# An antibody Fv against an archaeal four-helix bundle

A tyrosine stood out on one helix of the target, with the light chain of the starting antibody gathered around its ring. The target was a four-helix bundle protein from an archaeon, possibly just one domain of it, and the binder was an Fv made of heavy-chain and light-chain variable domains.

Target sequence: MVVMSLVNIERGILNFGVYKELFPLVINTYKFLEENKSSINDNFIFQETISNLINILSFLSKGYNKYHSNEKSLLYSYSRDCVSTTQSNLLILSEINKDLSKDKILFFYNQFEEKIKYFNGLIKKIEENKK

Starting design: VH: QVQLQQSDAELVKPGASVKISCKASGYYLDFVSIHWVKQKPEQGLEWIGYIYPSYGNIKYNEKFKGKATLTADKSSSTAYMQLNSLTSEDSAVYFCKMFSYSYWGQGTTLTVSS VL: DIVMTQSQKFMSTSLGNRVSVTCKASQNIDDNLAWFQQKPGQSPKTLIYSAFAQKSGVPDRFTGSGSGTDFTLTINNVQSEDLAEYFCQQDFSDVHTFGGGTKLEIK

All structures and binding changes described here came from computation, with none measured in the lab. Residues were numbered sequentially along each chain, without an antibody numbering scheme. Each mutant was built on the best design so far, called the baseline, and compared with it.

## The light chain around target Y118 and K20

For heavy-chain Y27V + Y101H with light-chain Y49N + S56Q, predicted binding was far worse than the baseline's. In the baseline, heavy-chain Y27 lay against target K104 and F107, while Y101 touched F107 and Q111 and hydrogen-bonded to N28. Light-chain Y49, a framework residue, rested on target E21, E114 and Y118 and hydrogen-bonded to E114 and K115. Light-chain S56 also bonded to target E114. The mutant could not be placed reliably on the target. Losing three tyrosines plausibly removed too much contact surface, though no single mutation could be blamed.

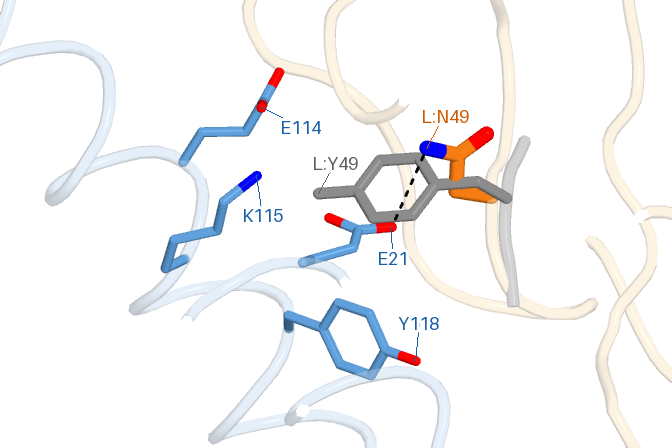
Light-chain Y49N beside target E21, E114, K115 and Y118, with the old side chain gray, the new one orange and the target's residues blue. In every panel, a dashed line is a polar contact in that particular model; a bond that most other predictions lack is treated as absent in the text.

Relative to the baseline, heavy-chain L29T with light-chain Y49K + S50F seemed to strongly disfavor the modelled complex. Heavy-chain position 29 made no steady contact either way. Light-chain K49 formed a salt bridge with target E21 and still touched Y118, but lost the bonds to E114 and K115. Light-chain F50 spread over target G17, V18, E21 and Y118, giving up the serine's hydrogen bond to Y118. Nearby, light-chain F52 left target Y118 and N32 lost its bond to K20, so the bulky new ring may have displaced its neighbors.

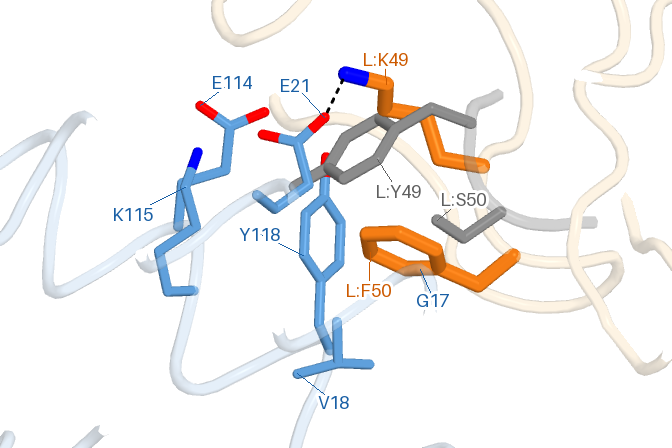
Light-chain Y49K + S50F with target G17, V18, E21, E114, K115 and Y118.

Given light-chain N32W + F52I + K55N, the mutant was expected to fall far short of the baseline in binding. N32, in CDR-L1, had hydrogen-bonded to target K20 and the backbone of N15. F52, in CDR-L2, had covered target Y118, G121, L122 and K125, while K55 only grazed E114. No dependable pose emerged. Tryptophan may have been too large for the asparagine's polar niche, or isoleucine a poor substitute for a flat ring.

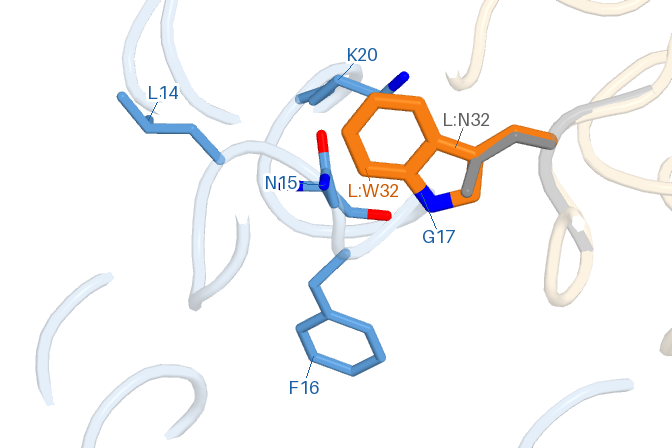
Light-chain N32W, laid onto the earlier design's pose, near target L14, N15, F16, G17 and K20.

## CDR-H1 and the light-chain polar contacts

Heavy-chain Y28G + F31P + Y50H came out worse than the baseline in predicted binding. Y28 had reached across target N28, K31, F32, E35, K104 and F108, with hydrogen bonds to N28 and E35, and glycine kept no steady contact there. Heavy-chain P31 retained the phenylalanine's contact with target I27 but not with N28. Position 50 had no steady contact in either form. The lost aromatic surface in CDR-H1 was the likeliest cause.

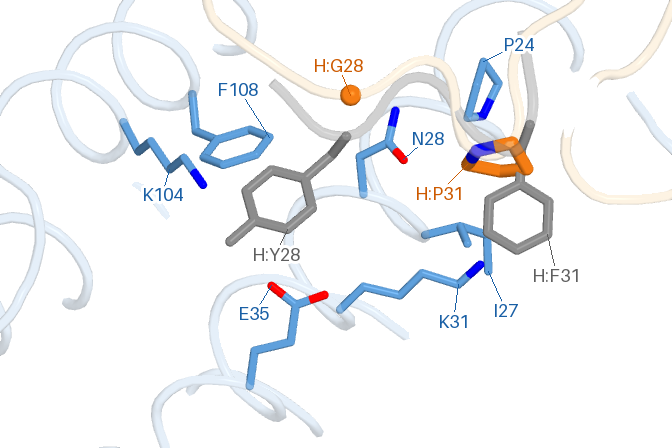
Heavy-chain Y28G + F31P with target P24, I27, N28, K31, E35, K104 and F108.

Compared with the baseline, heavy-chain Y27Q + Y28W with light-chain N32Q + Q54R appeared far less favorable to the computed complex. The mutations replaced both CDR-H1 tyrosines near target K104, lengthened the amide that bonded to target N15 and K20, and added a charge at the edge of target E114. The mutant found no convincing placement, so contacts could not identify the cause.

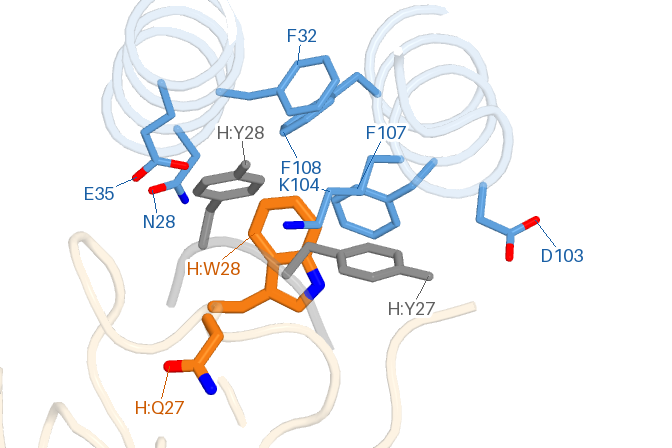
Heavy-chain Y27Q + Y28W with target N28, F32, E35, D103, K104, F107 and F108.

With light-chain D91L alone, binding was expected to drop far below the baseline's. This CDR-L3 aspartate had held target K20 through both a backbone hydrogen bond and a salt bridge. Leucine preserved the backbone bond but could not pair with the charge, and light-chain F52 also lost touch with target K125. The result suggested that this lysine needed an acidic partner.

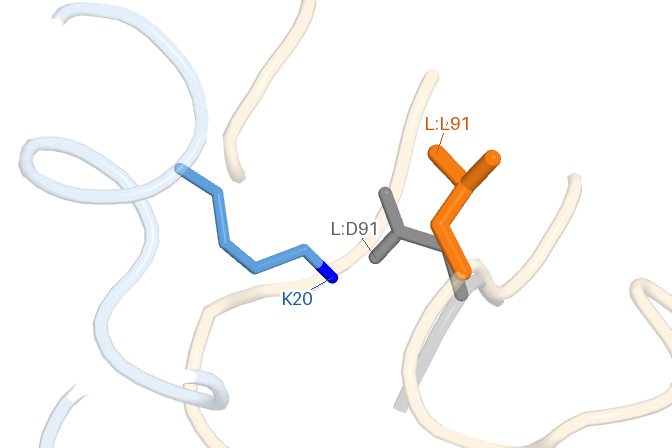
Light-chain D91L opposite target K20.

## Around target E21, E114 and P24

For heavy-chain N57T + I58T with light-chain K55R + S56N, predicted binding was better, and this mutant became the baseline. Where light-chain K55 had only brushed target E114, arginine formed salt bridges with both E21 and E114, despite the like charge of K115 nearby. Light-chain N56 kept the backbone bond and packing at target E114, and traded the serine's other bond to it for one to the backbone of N110. In CDR-H2, heavy-chain position 57 shifted from target S5 to M4, while position 58 remained without steady contact. Arginine's broad charged group suited a pair of glutamates, but the gain could be credited only to the whole set.

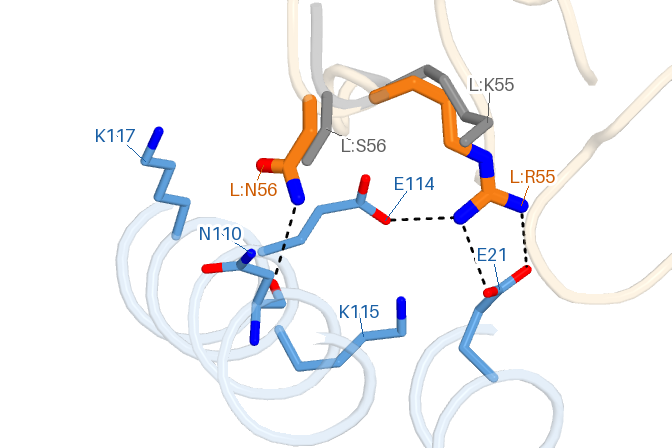
Light-chain K55R + S56N with target E21, N110, E114, K115 and K117.

Against this baseline, heavy-chain D30P + F31W + Y103R with light-chain Y49K seemed to strongly disfavor complex formation in the prediction. Heavy-chain P30, lacking both a charge and a backbone NH, lost the salt bridge to target K31 and the backbone bond to N28. Heavy-chain W31 touched target I27 and N28, whereas phenylalanine had covered V3, F23, P24 and I27. Heavy-chain R103 lost the tyrosine's faint contact with target F107 and Q111. Light-chain K49 again paired with target E21, this time leaving both E114 and Y118. Any of these losses could have contributed.

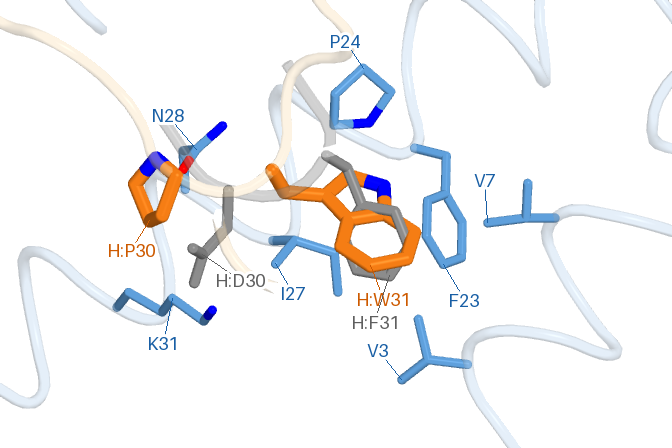
Heavy-chain D30P + F31W with target V3, V7, F23, P24, I27, N28 and K31.

Given heavy-chain S100P, the mutant was expected to surpass the baseline in binding, and it was carried forward. Both serine and proline at this CDR-H3 position sat against target P24, but the surrounding contacts changed. Heavy-chain L29 reached target F107, heavy-chain F31 gained a backbone bond to target N28, and heavy-chain Y55 bonded to target K31. Meanwhile, heavy-chain Y28 lost its packing on target N28 and F32 and its bond to E35. Proline may have stiffened the loop in a useful shape while offering a nonpolar ring to the target's own proline.

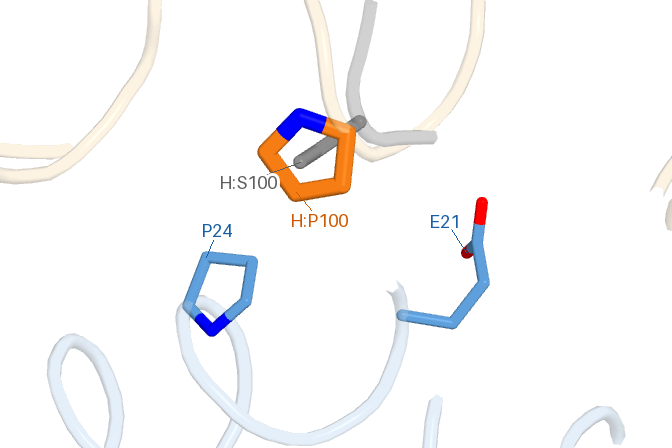
Heavy-chain S100P near target E21 and P24.

Light-chain Y49D gave far worse predicted binding than the baseline. The tyrosine's packing on target E21, E114 and Y118 disappeared, as did its bonds to E114 and K115, and the aspartate placed a negative charge next to E21. Repulsion probably contributed, but mutants carrying asparagine or lysine here had also fared badly, albeit alongside other mutations. The shared feature was the loss of a hydroxyl-bearing ring.

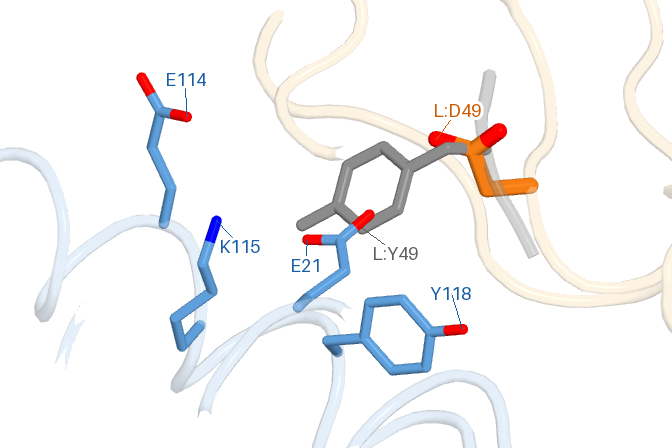
Light-chain Y49D with target E21, E114, K115 and Y118.

## The heavy chain near target K31 and the N-terminus

Relative to the baseline, heavy-chain D30Q seemed to disfavor the modelled complex. In this baseline the aspartate simply packed against target K31, and glutamine did likewise. However, heavy-chain F31 lost contact with target P24, and heavy-chain Y55 lost its bond to target K31. Either the missing charge or the extra length could have been responsible.

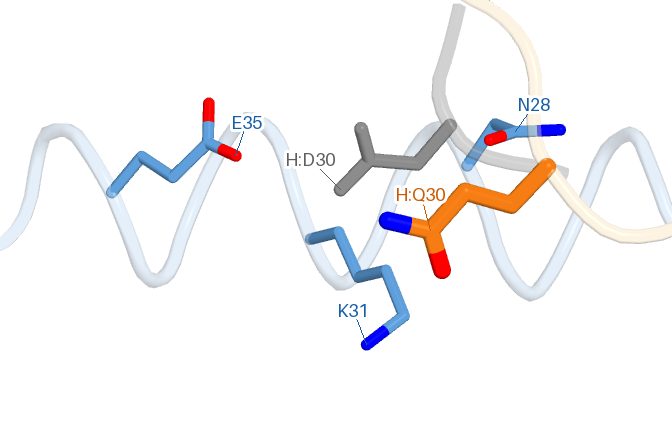
Heavy-chain D30Q with target N28, K31 and E35.

With heavy-chain D30E, binding was also expected to fall short of the baseline's. Glutamate formed a salt bridge with target K31, yet heavy-chain F31 slipped off target F23 and P24, and heavy-chain Y55 again lost its bond. Since both longer residues disturbed the neighboring ring, aspartate's short reach appeared to matter, and charge alone was not enough.

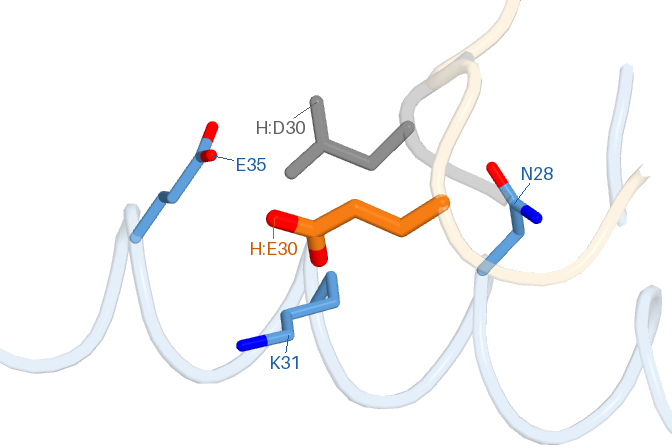
Heavy-chain D30E with target N28, K31 and E35.

For heavy-chain F31Y + Y101F with light-chain V95P, the predicted result was better binding, and the mutant became the baseline. Heavy-chain Y31 kept the phenylalanine's contacts with target V2, F23, P24, I27 and N28, adding packing on M1 and a hydrogen bond to the backbone of V2. Heavy-chain F101 gave up the hydroxyl's bond to target N28 but stayed on L25, F107 and Q111. Light-chain position 95 made no steady contact before or after. The new bond to the target's N-terminal segment was a plausible source of the gain, although no mutant isolated it.

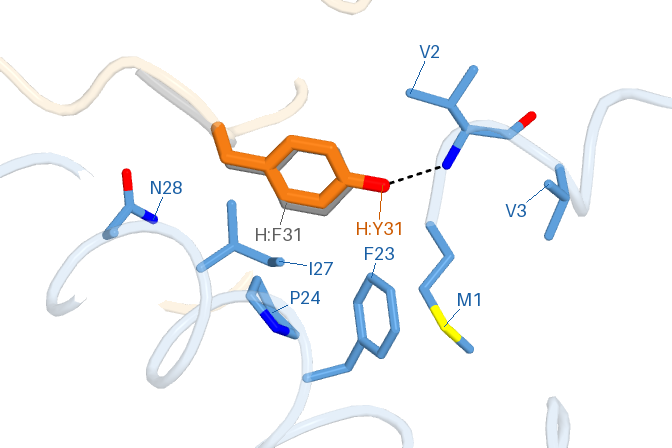
Heavy-chain F31Y with target M1, V2, V3, F23, P24, I27 and N28.

## The rim of the interface and CDR-H3

Measured only in the prediction and against the baseline, heavy-chain Y103S seemed to weaken the complex. The tyrosine had made only glancing contact with target F107, and serine made no steady contact, which explained little. However, heavy-chain L29 also came away from target N28 and F107, and heavy-chain Y31 from M1. The ring may have helped support the loops that did touch the target.

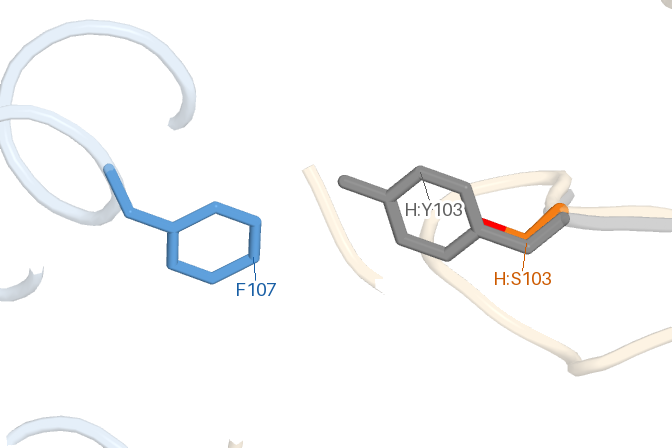
Heavy-chain Y103S near target F107.

Given heavy-chain T57Y, the mutant was expected to bind about as well as the baseline, which was retained. Threonine by now rested on target V2. Tyrosine kept that contact and added L6, while heavy-chain Y31 lost M1, so the gain and loss may have cancelled.

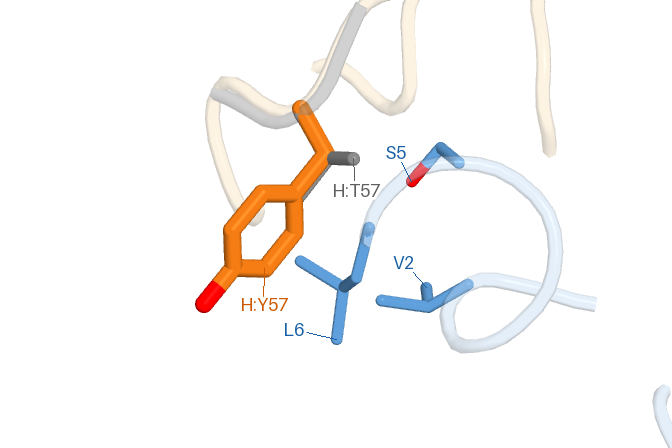
Heavy-chain T57Y with target V2, S5 and L6.

Heavy-chain P100T with light-chain N32S + Q54N came out far worse than the baseline in predicted binding. Heavy-chain T100 still touched target P24, and light-chain position 54 still only skimmed E114. Light-chain S32 lost the asparagine's bonds to target N15 and K20, perhaps because it was too short. Heavy-chain D30 also left target K31, and heavy-chain Y31 left V2. Losing the proline's rigidity and losing the asparagine's bonds were both plausible causes.

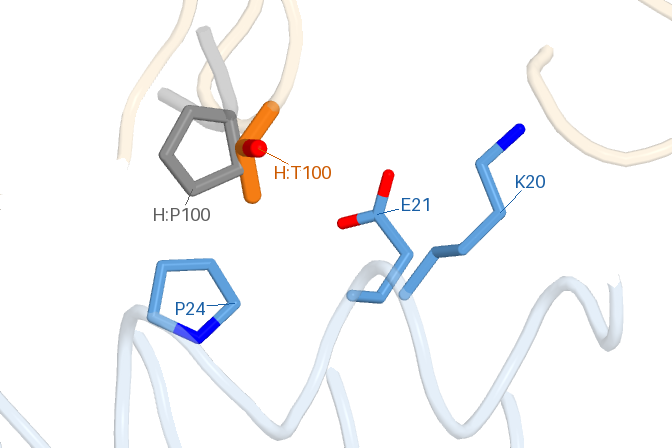
Heavy-chain P100T near target K20, E21 and P24.

## The whole interface

The best design carried heavy-chain F31Y + N57T + I58T + S100P + Y101F and light-chain K55R + S56N + V95P. It was predicted to bind far better than the starting design, with a confidently modelled interface.

Final design: VH: QVQLQQSDAELVKPGASVKISCKASGYYLDYVSIHWVKQKPEQGLEWIGYIYPSYGTTKYNEKFKGKATLTADKSSSTAYMQLNSLTSEDSAVYFCKMFPFSYWGQGTTLTVSS VL: DIVMTQSQKFMSTSLGNRVSVTCKASQNIDDNLAWFQQKPGQSPKTLIYSAFAQRNGVPDRFTGSGSGTDFTLTINNVQSEDLAEYFCQQDFSDPHTFGGGTKLEIK

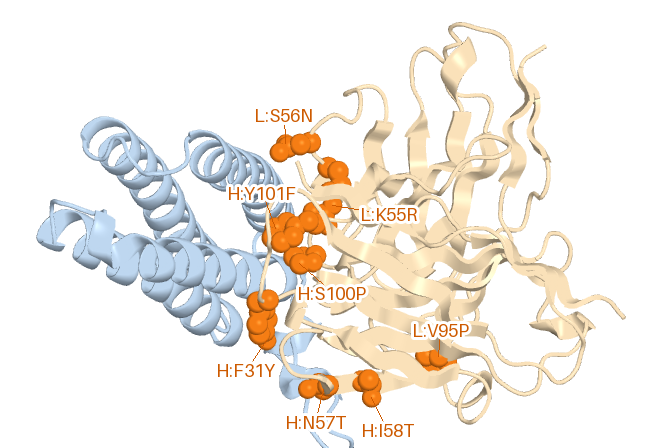
The final complex, with the target pale blue, the binder pale orange and the side chains that differ from the start shown as orange spheres.

On the light-chain side, the predictions favored tyrosine at position 49, against target E21, E114 and Y118, and aspartate at 91, paired with target K20. Single mutations supported both. Evidence from combined mutations also favored keeping a small S50 and an aromatic F52 on target Y118, keeping N32 at target N15 and K20, and placing R55 and N56 by the target's glutamate patch.

On the heavy-chain side, they favored a short aspartate at position 30 beside target K31, proline at 100 against target P24, and tyrosine at 103 on the rim. With less direct support, they favored rings at 27 and 101 on target F107, and tyrosine at 31 reaching from target I27 to the N-terminus. Position 57 accepted threonine or tyrosine.

The predictions argued against replacing light-chain Y49 with a small or charged residue, removing the acid opposite target K20, or lengthening heavy-chain D30. New salt bridges did not rescue mutants that lost aromatic packing, so the favored designs kept their rings seated and added polar contacts around them.